User: One aspartate stands out on this target, the polymerase beta nucleotidyltransferase domain-containing protein from Pilibacter termitis. It sits on a strand among other acidic residues, facing a nanobody.

The target sequence is MVYTIEEIKEKVRPIAEKYEVPKIYIFGSYAKGQADSESDVDILYQKKGSKVIGFVKYEFQEELEKTLGLETDIITLESLNHEKNREHLPLFIGRVEHDKVLIYEK

The starting nanobody is QVQLVETGGGLVQPGGSLKLSCAASGSPVSKYAMGWYRQAPGKQRELVATMYKDGGTYSEDSVKGRFTISRDNAKNTVYLQMNSLKPEDTAVYYCNAYRFRAGGEDYWGQGTQVTVSS

The two are predicted to dock like this:
Amino acid sequence: MVYTIEEIKEKVRPIAEKYEVPKIYIFGSYAKGQADSESDVDILYQKKGSKVIGFVKYEFQEELEKTLGLETDIITLESLNHEKNREHLPLFIGRVEHDKVLIYEK
Amino acid sequence: QVQLVETGGGLVQPGGSLKLSCAASGSPVSKYAMGWYRQAPGKQRELVATMYKDGGTYSEDSVKGRFTISRDNAKNTVYLQMNSLKPEDTAVYYCNAYRFRAGGEDYWGQGTQVTVSS
């Protein structure tokens, strides 16, 4: 199954509201229109101002996966520029900024 | 739970070629950013090349044009084709799988030795 971006927005909205997440984007294959039936959903969200604190991130990820029926990778806006991410994923920030699609904003 | 096993290292003359393999089990390589790193004696581990999940690639300047990272999803394997090898390329080469999950995923193989010597 391959969602449209609008379908992803509809499914994510109640979860974003529940966890009070200010902004959520997708990136990766879904954002680029290159998703197939085996693609996961790549989520980039604003942690600051949200209820997704500490171990709550596991519940947040689990609810996203349960609602979407697909594996979901999650990363925060605040962590994009962390040294570990820059070391593993050179130029990653630029790639994400180019491809990201806003799917929820409070 | 992802296990990575590197093979293909060995002794080679300067100017020669080797192809390293990183066989993965436990999860598809297509779900990860896959990287090759190397560590020479007495030096810190350094990134050599990365393949992002979308198939885009990055190579460090010191190996650009000589090393190529590639992926075979059907075999769940990532490769590093190394051409025009130099003594400076002598190192243990490691495969890495990196993924954004709530707990984070950062898996490493055991490494394979590459020695470039006449």

How do they meet?

Advisor: Every structure and outcome here is a computed prediction, with no assay behind it. Numbering runs sequentially along each chain, without an antibody scheme. That aspartate is the target's D73, which with D40, D42 and E71 pairs with the binder's K31, K53 and R99. Nearby, binder aromatics meet the target's H88 to R95 stretch.

User: The first round is Y52→F/Y58→G/Y98→F. What do these binder tyrosines touch, and what happens?

Advisor: Y52 in CDR2 contacts the target's L89 and R95 and hydrogen bonds to the P90 backbone. Y58, also in CDR2, rests on target P90 and L91. Y98 in CDR3 meets target K84, H88 and L89 and hydrogen bonds to N85.

The trio is predicted to stabilize the complex and becomes the parent sequence. F52 now lies against target L91, F92 and R95, F98 against L89 and F92, and G58 only grazes L91. Binder Y37 gains a hydrogen bond to the target's H88 backbone, while binder D106 loses its salt bridge to K84. Removing hydroxyls and bulk may let the binder settle onto this hydrophobic patch, though no substitution can be credited alone.

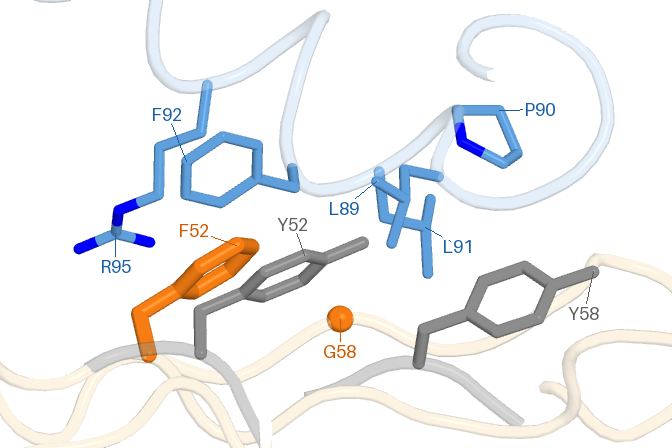
Y52→F/Y58→G beside target L89, P90, L91, F92 and R95, with old side chains gray, new ones orange and target residues blue. These views use one predicted model apiece and draw its polar contacts as dashes; some don't hold up in repeat predictions, and the text doesn't count them.

User: What about G56→R/R101→Q?

Advisor: G56 in CDR2 brushes the target's R95. R101 in CDR3 forms salt bridges with target E65 and D73, contacts Q61 and hydrogen bonds to the T72 backbone. This pair is predicted to destabilize the complex greatly, and no reliable binding arrangement emerges. Glutamine cannot supply those salt bridges, and an arginine at 56 might repel target R95.

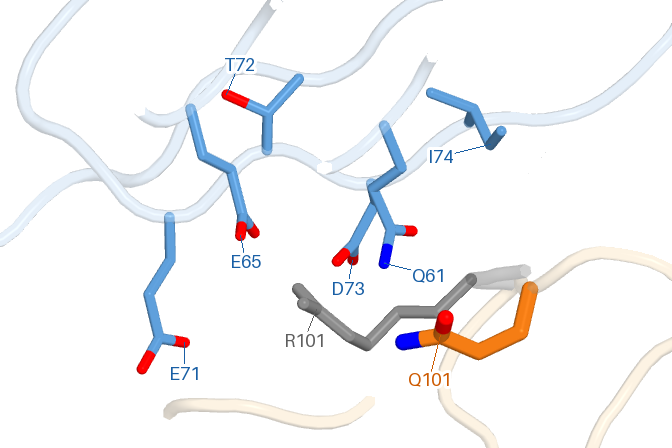
R101→Q laid onto the parent's pose, near target Q61, E65, T72 and D73.

User: And F98→M/F100→A/R101→N, all in CDR3?

Advisor: Besides R101's salt bridges, this involves F98, on target L89 and F92, and F100, which covers target I75, L89 and F92 and makes a backbone hydrogen bond with I74. The prediction is strong destabilization, with the binder's position uncertain. Losing two rings and a charge probably weakens the hydrophobic and acidic contacts at once.

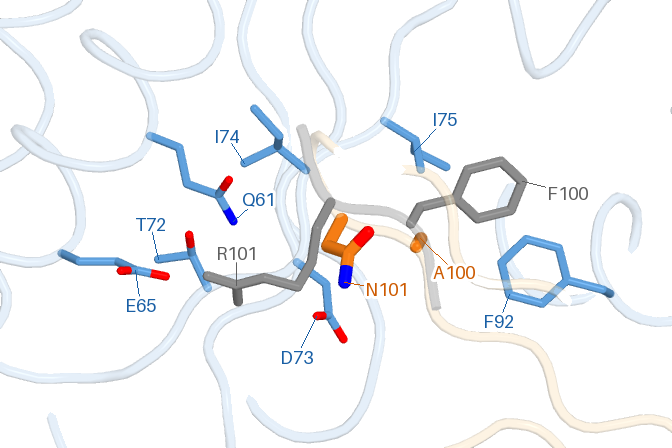
F100→A/R101→N with target E65, D73, I74, I75 and F92.

User: What does D54→K/G103→R do?

Advisor: D54 in CDR2 bridges the target's K32 and R95, though target D99 is close. G103 in CDR3 skims target Y58. The substitutions are predicted to destabilize the complex severely, leaving no trustworthy pose. Lysine would bring a positive charge toward two others, and arginine may not fit the glycine's space.

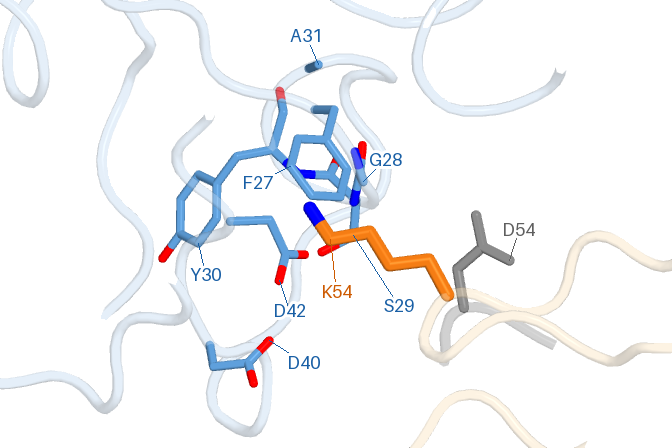
D54→K laid onto the parent's pose, near target G28, S29, D40 and D42.

User: How does F52→M/D54→Q/R101→G fare?

Advisor: Binder F52 covers target L91, F92 and R95, while D54 and R101 each hold two salt bridges. A large destabilization is predicted, and the binder cannot be placed with confidence. Neutralizing both charged residues is a plausible cause, and flexible methionine may replace the ring poorly.

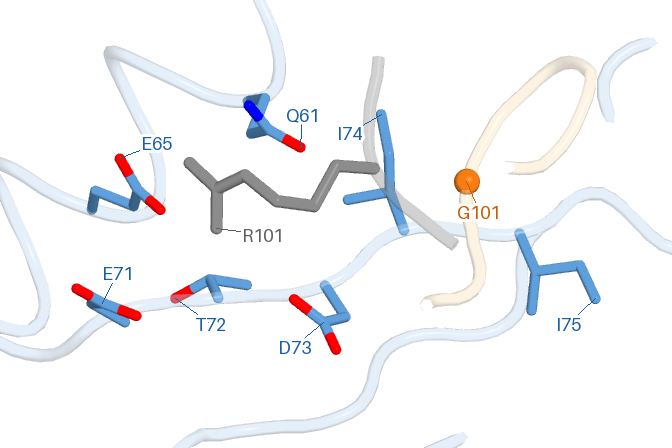
R101→G laid onto the parent's pose, near target Q61, E65, T72 and D73.

User: Next is T50→D/F52→T, in CDR2.

Advisor: T50 touches the target's L91, beside F52 on L91, F92 and R95. The change is predicted to destabilize the complex. D50 keeps the L91 contact and pairs with target R95, but binder D54 loses its own bridge to that arginine, and T52 reaches only R95. One salt bridge is thus traded for another, which likely leaves the lost hydrophobic cover uncompensated.

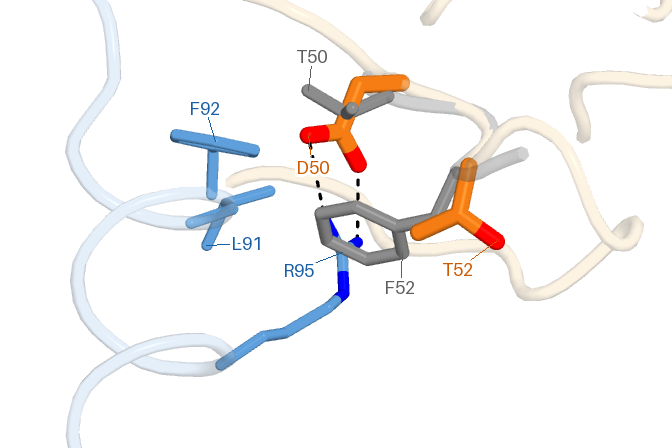
T50→D/F52→T against target L91, F92 and R95.

User: What of F98→Y/A102→L?

Advisor: Binder F98 sits on target L89 and F92. A102 in CDR3 nestles against the target's helical K57, Y58 and Q61, its backbone hydrogen bonding to Q61. Together these are predicted to destabilize the complex sharply, and no dependable pose results. Leucine may crowd the helix, or the restored hydroxyl may suit the hydrophobic patch poorly.

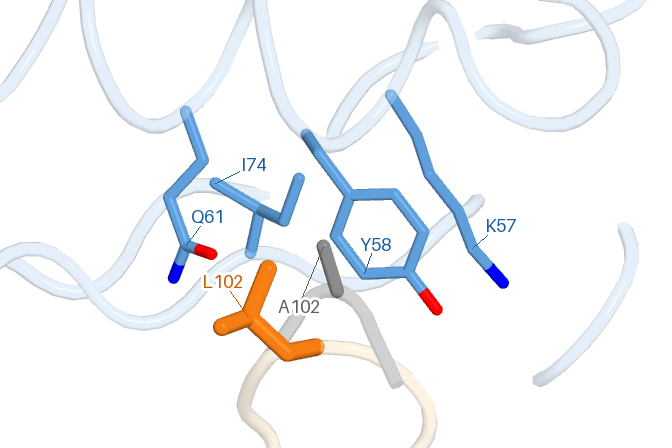
A102→L among target K57, Y58, Q61 and I74.

User: And S30→R/M34→T, in CDR1?

Advisor: Neither residue has a steady contact with the target. The pair is predicted to stabilize the complex, so it joins the parent sequence. R30 forms a salt bridge with the target's loop residue E38, while T34 stays out of contact. Extending the charge pairing along the acidic surface is the likely benefit, although T34 could act through the nanobody's fold.

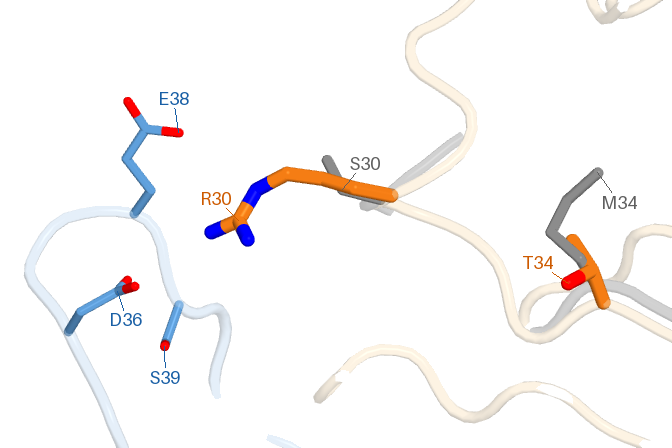
S30→R/M34→T near target D36, E38 and S39.

User: What happens with R30→I/D54→S/T57→M?

Advisor: Binder R30 pairs with target E38, D54 with K32 and R95, and T57 in CDR2 just reaches R95. The complex is predicted to be far less stable, with no convincing pose. The loss of salt bridges from two loops probably contributes, while methionine's part is unclear.

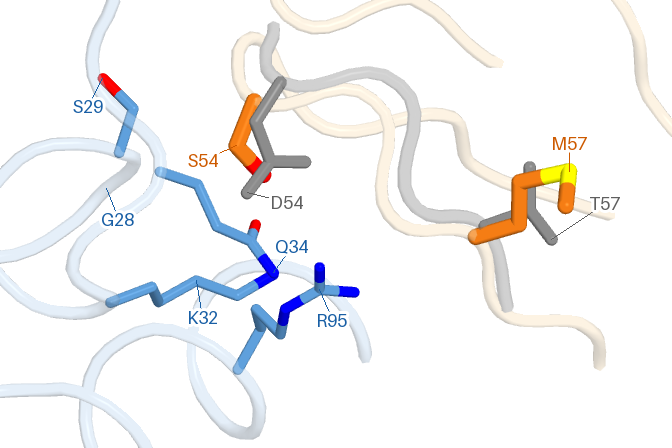
D54→S/T57→M laid onto the parent's pose, near target S29, K32 and R95.

User: How about D54→E/R101→H?

Advisor: Binder D54 bridges target K32 and R95, and R101 bridges E65 and D73 while touching Q61. This round is predicted to destabilize the complex. E54 keeps the R95 bridge but merely rests against K32 and S29, and it approaches the like-charged target D99. H101 makes only glancing contacts, and binder F100 loses its backbone bond to target I74. Histidine, shorter and mostly neutral, seems unable to hold CDR3 against the acidic surface as arginine does.

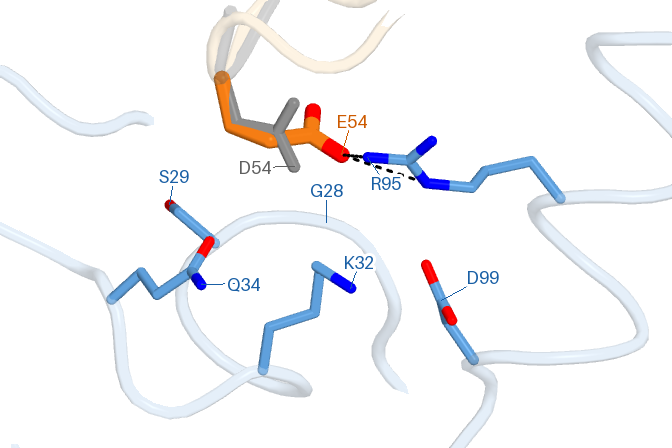
D54→E near target S29, K32, R95 and D99.

User: What comes of R30→S/A102→P?

Advisor: Binder R30 holds target E38, and A102 lies against K57, Y58 and Q61, with backbone hydrogen bonds to K57 and Q61. Destabilization is predicted here. S30 loses the salt bridge. P102 adds contact with target I74 but drops both hydrogen bonds, although binder G103 gains one to target Y58. Proline has no backbone NH to donate, which may add to the cost of the missing charge.

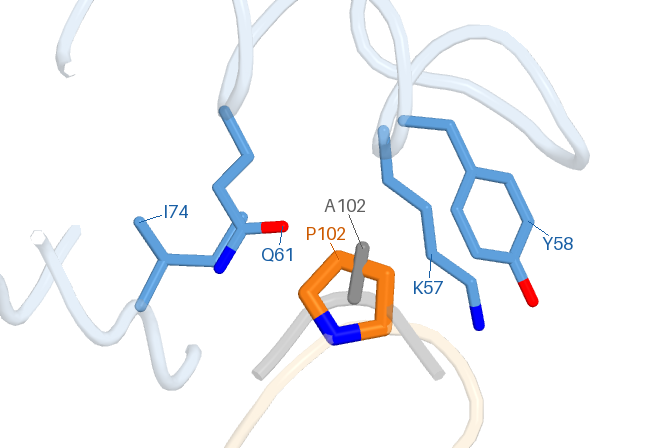
A102→P among target K57, Y58, Q61 and I74.

User: And G58→R/S59→E?

Advisor: Both binder residues, at the end of CDR2, only graze the target's L91. The pair is predicted to destabilize the complex substantially. R58 presses on L91, and E59 has no lasting contact. Elsewhere, binder Y37 loses its bond to the target's H88 backbone, L47 leaves P90, and R101 loses its bridge to D73. Bulk at 58 may lever the binder out of position, consistent with the first round, though the glutamate could contribute.

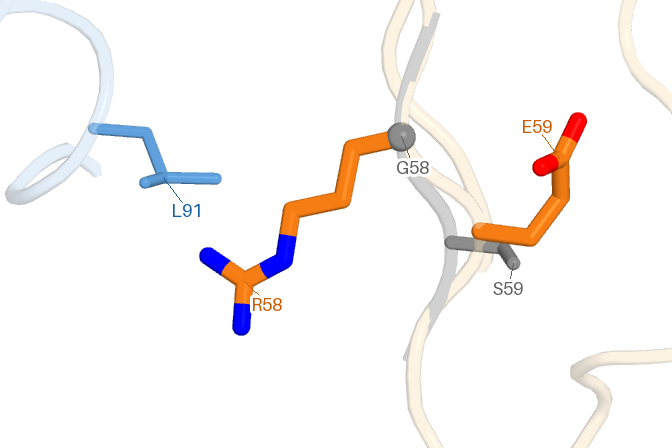
G58→R/S59→E beside target L91, with the parent laid onto the new pose.

User: What about T50→M/G56→Y/F98→M?

Advisor: Binder T50 touches target L91, G56 brushes R95, and F98 covers L89 and F92. A major destabilization of the complex is predicted. M50 reaches target F92 as well as L91, and Y56 leans on R95, but M98 keeps only L89. Binder A33 also loses target F92, and F100 loses L89. The added bulk apparently fails to replace the fit of the ring at 98.

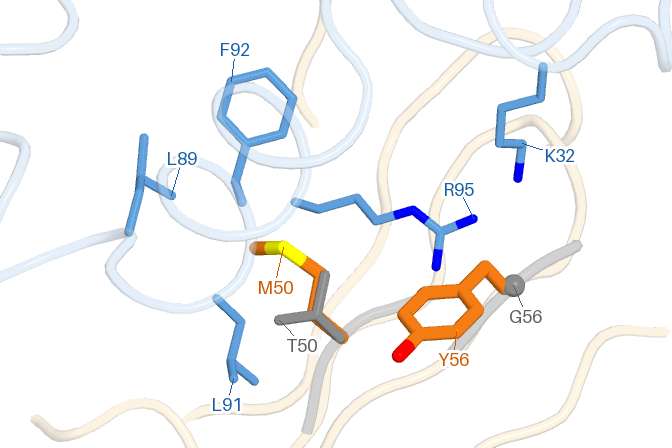
T50→M/G56→Y near target L89, L91, F92 and R95.

User: How does T50→I/D54→E/F100→D turn out?

Advisor: Binder T50 meets target L91, D54 bridges K32 and R95, and F100 spans I75, L89 and F92. These substitutions are predicted to destabilize the complex heavily. I50 adds target F92, and E54 keeps both bridges while nearing target D99. D100 retains the backbone bond to I74 and the I75 contact but loses L89 and F92. Binder R101 swaps target D73 for E71. A carboxylate in a hydrophobic spot, close to acidic residues, is the likeliest problem.

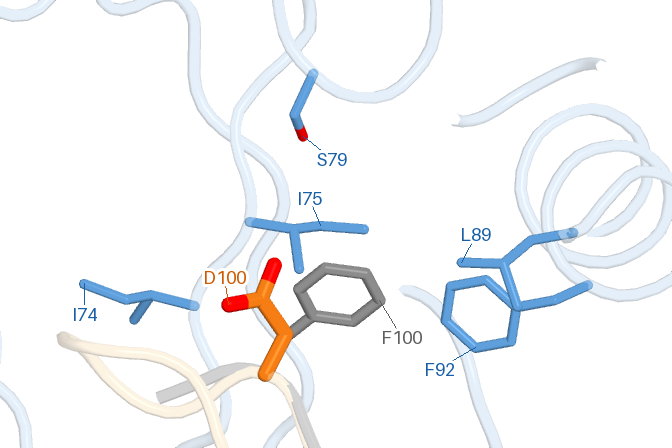
F100→D with target I74, I75, L89 and F92.

User: What does A33→V/S59→T do?

Advisor: A33 in CDR1 touches the target's F92, and binder S59 skims L91. The pair is predicted to stabilize the complex and enters the parent sequence. V33 and T59 keep the same partners, so the contacts do not explain the gain. Valine may simply fill the space beside target F92 more snugly.

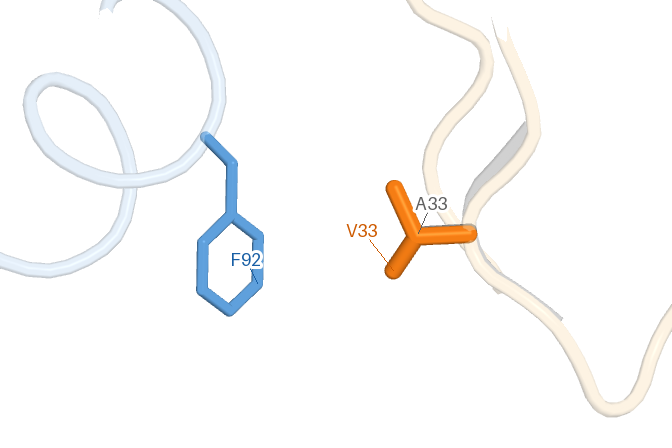
A33→V against target F92.

User: And F98→Y/F100→L?

Advisor: Both binder rings contact target L89 and F92, and F100 also touches I75 and bonds to the I74 backbone. The result is a large predicted destabilization. Y98 loses F92, while L100 loses L89 and the backbone bond. Binder R101 and A102 also lose hydrogen bonds to target T72 and K57. Even these conservative changes seem to unseat CDR3, though their shares cannot be separated.

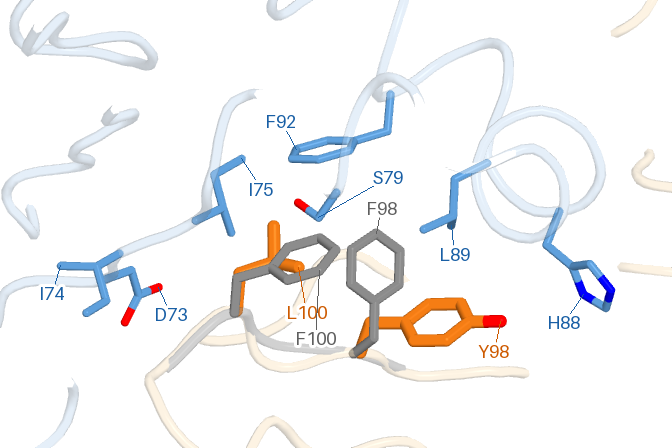
F98→Y/F100→L near target I74, I75, L89 and F92.

User: Which design is best overall, and what does this target want?

Advisor: The best carries S30→R/A33→V/M34→T/Y52→F/Y58→G/S59→T/Y98→F. It is predicted to form a far more stable complex than the start, with a confidently modelled interface.

Its sequence is QVQLVETGGGLVQPGGSLKLSCAASGSPVRKYVTGWYRQAPGKQRELVATMFKDGGTGTEDSVKGRFTISRDNAKNTVYLQMNSLKPEDTAVYYCNAFRFRAGGEDYWGQGTQVTVSS

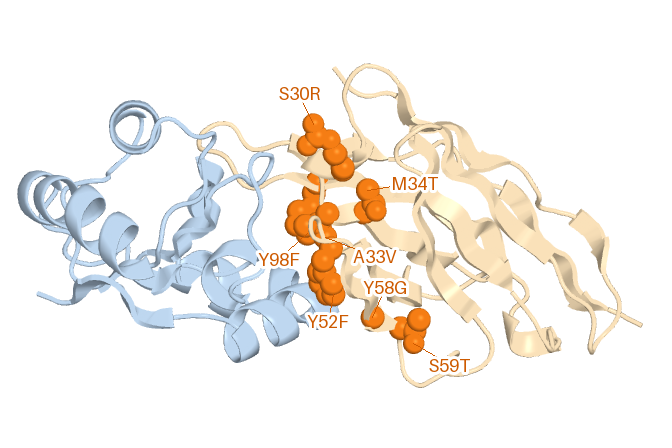
The whole final complex, with the target pale blue, the binder pale orange and side chains that differ from the start as orange spheres.

Because substitutions come in groups, the preferences at single positions are inferences. The predictions favor phenylalanines at binder positions 52, 98 and 100 around the target's L89, L91 and F92, supported by V33 and T50, with framework Y37 and W108 against target H88.

They also favor positive side chains facing the acidic surface: binder R30 for target E38, K31 for E71, K53 for D40, D42 and D73, R99 for E71 and D73, and R101 for E65 and D73. The target's K32 and R95 call for the opposite charge, best supplied here by binder D54.

Small residues suit binder positions 56, 58, 102 and 103, and CDR3 should keep its backbone bonds to target I74, K57 and Q61. The predictions argue against bulk at those small positions, polar or smaller replacements for the three phenylalanines, and loss of charge at 30, 54 or 101.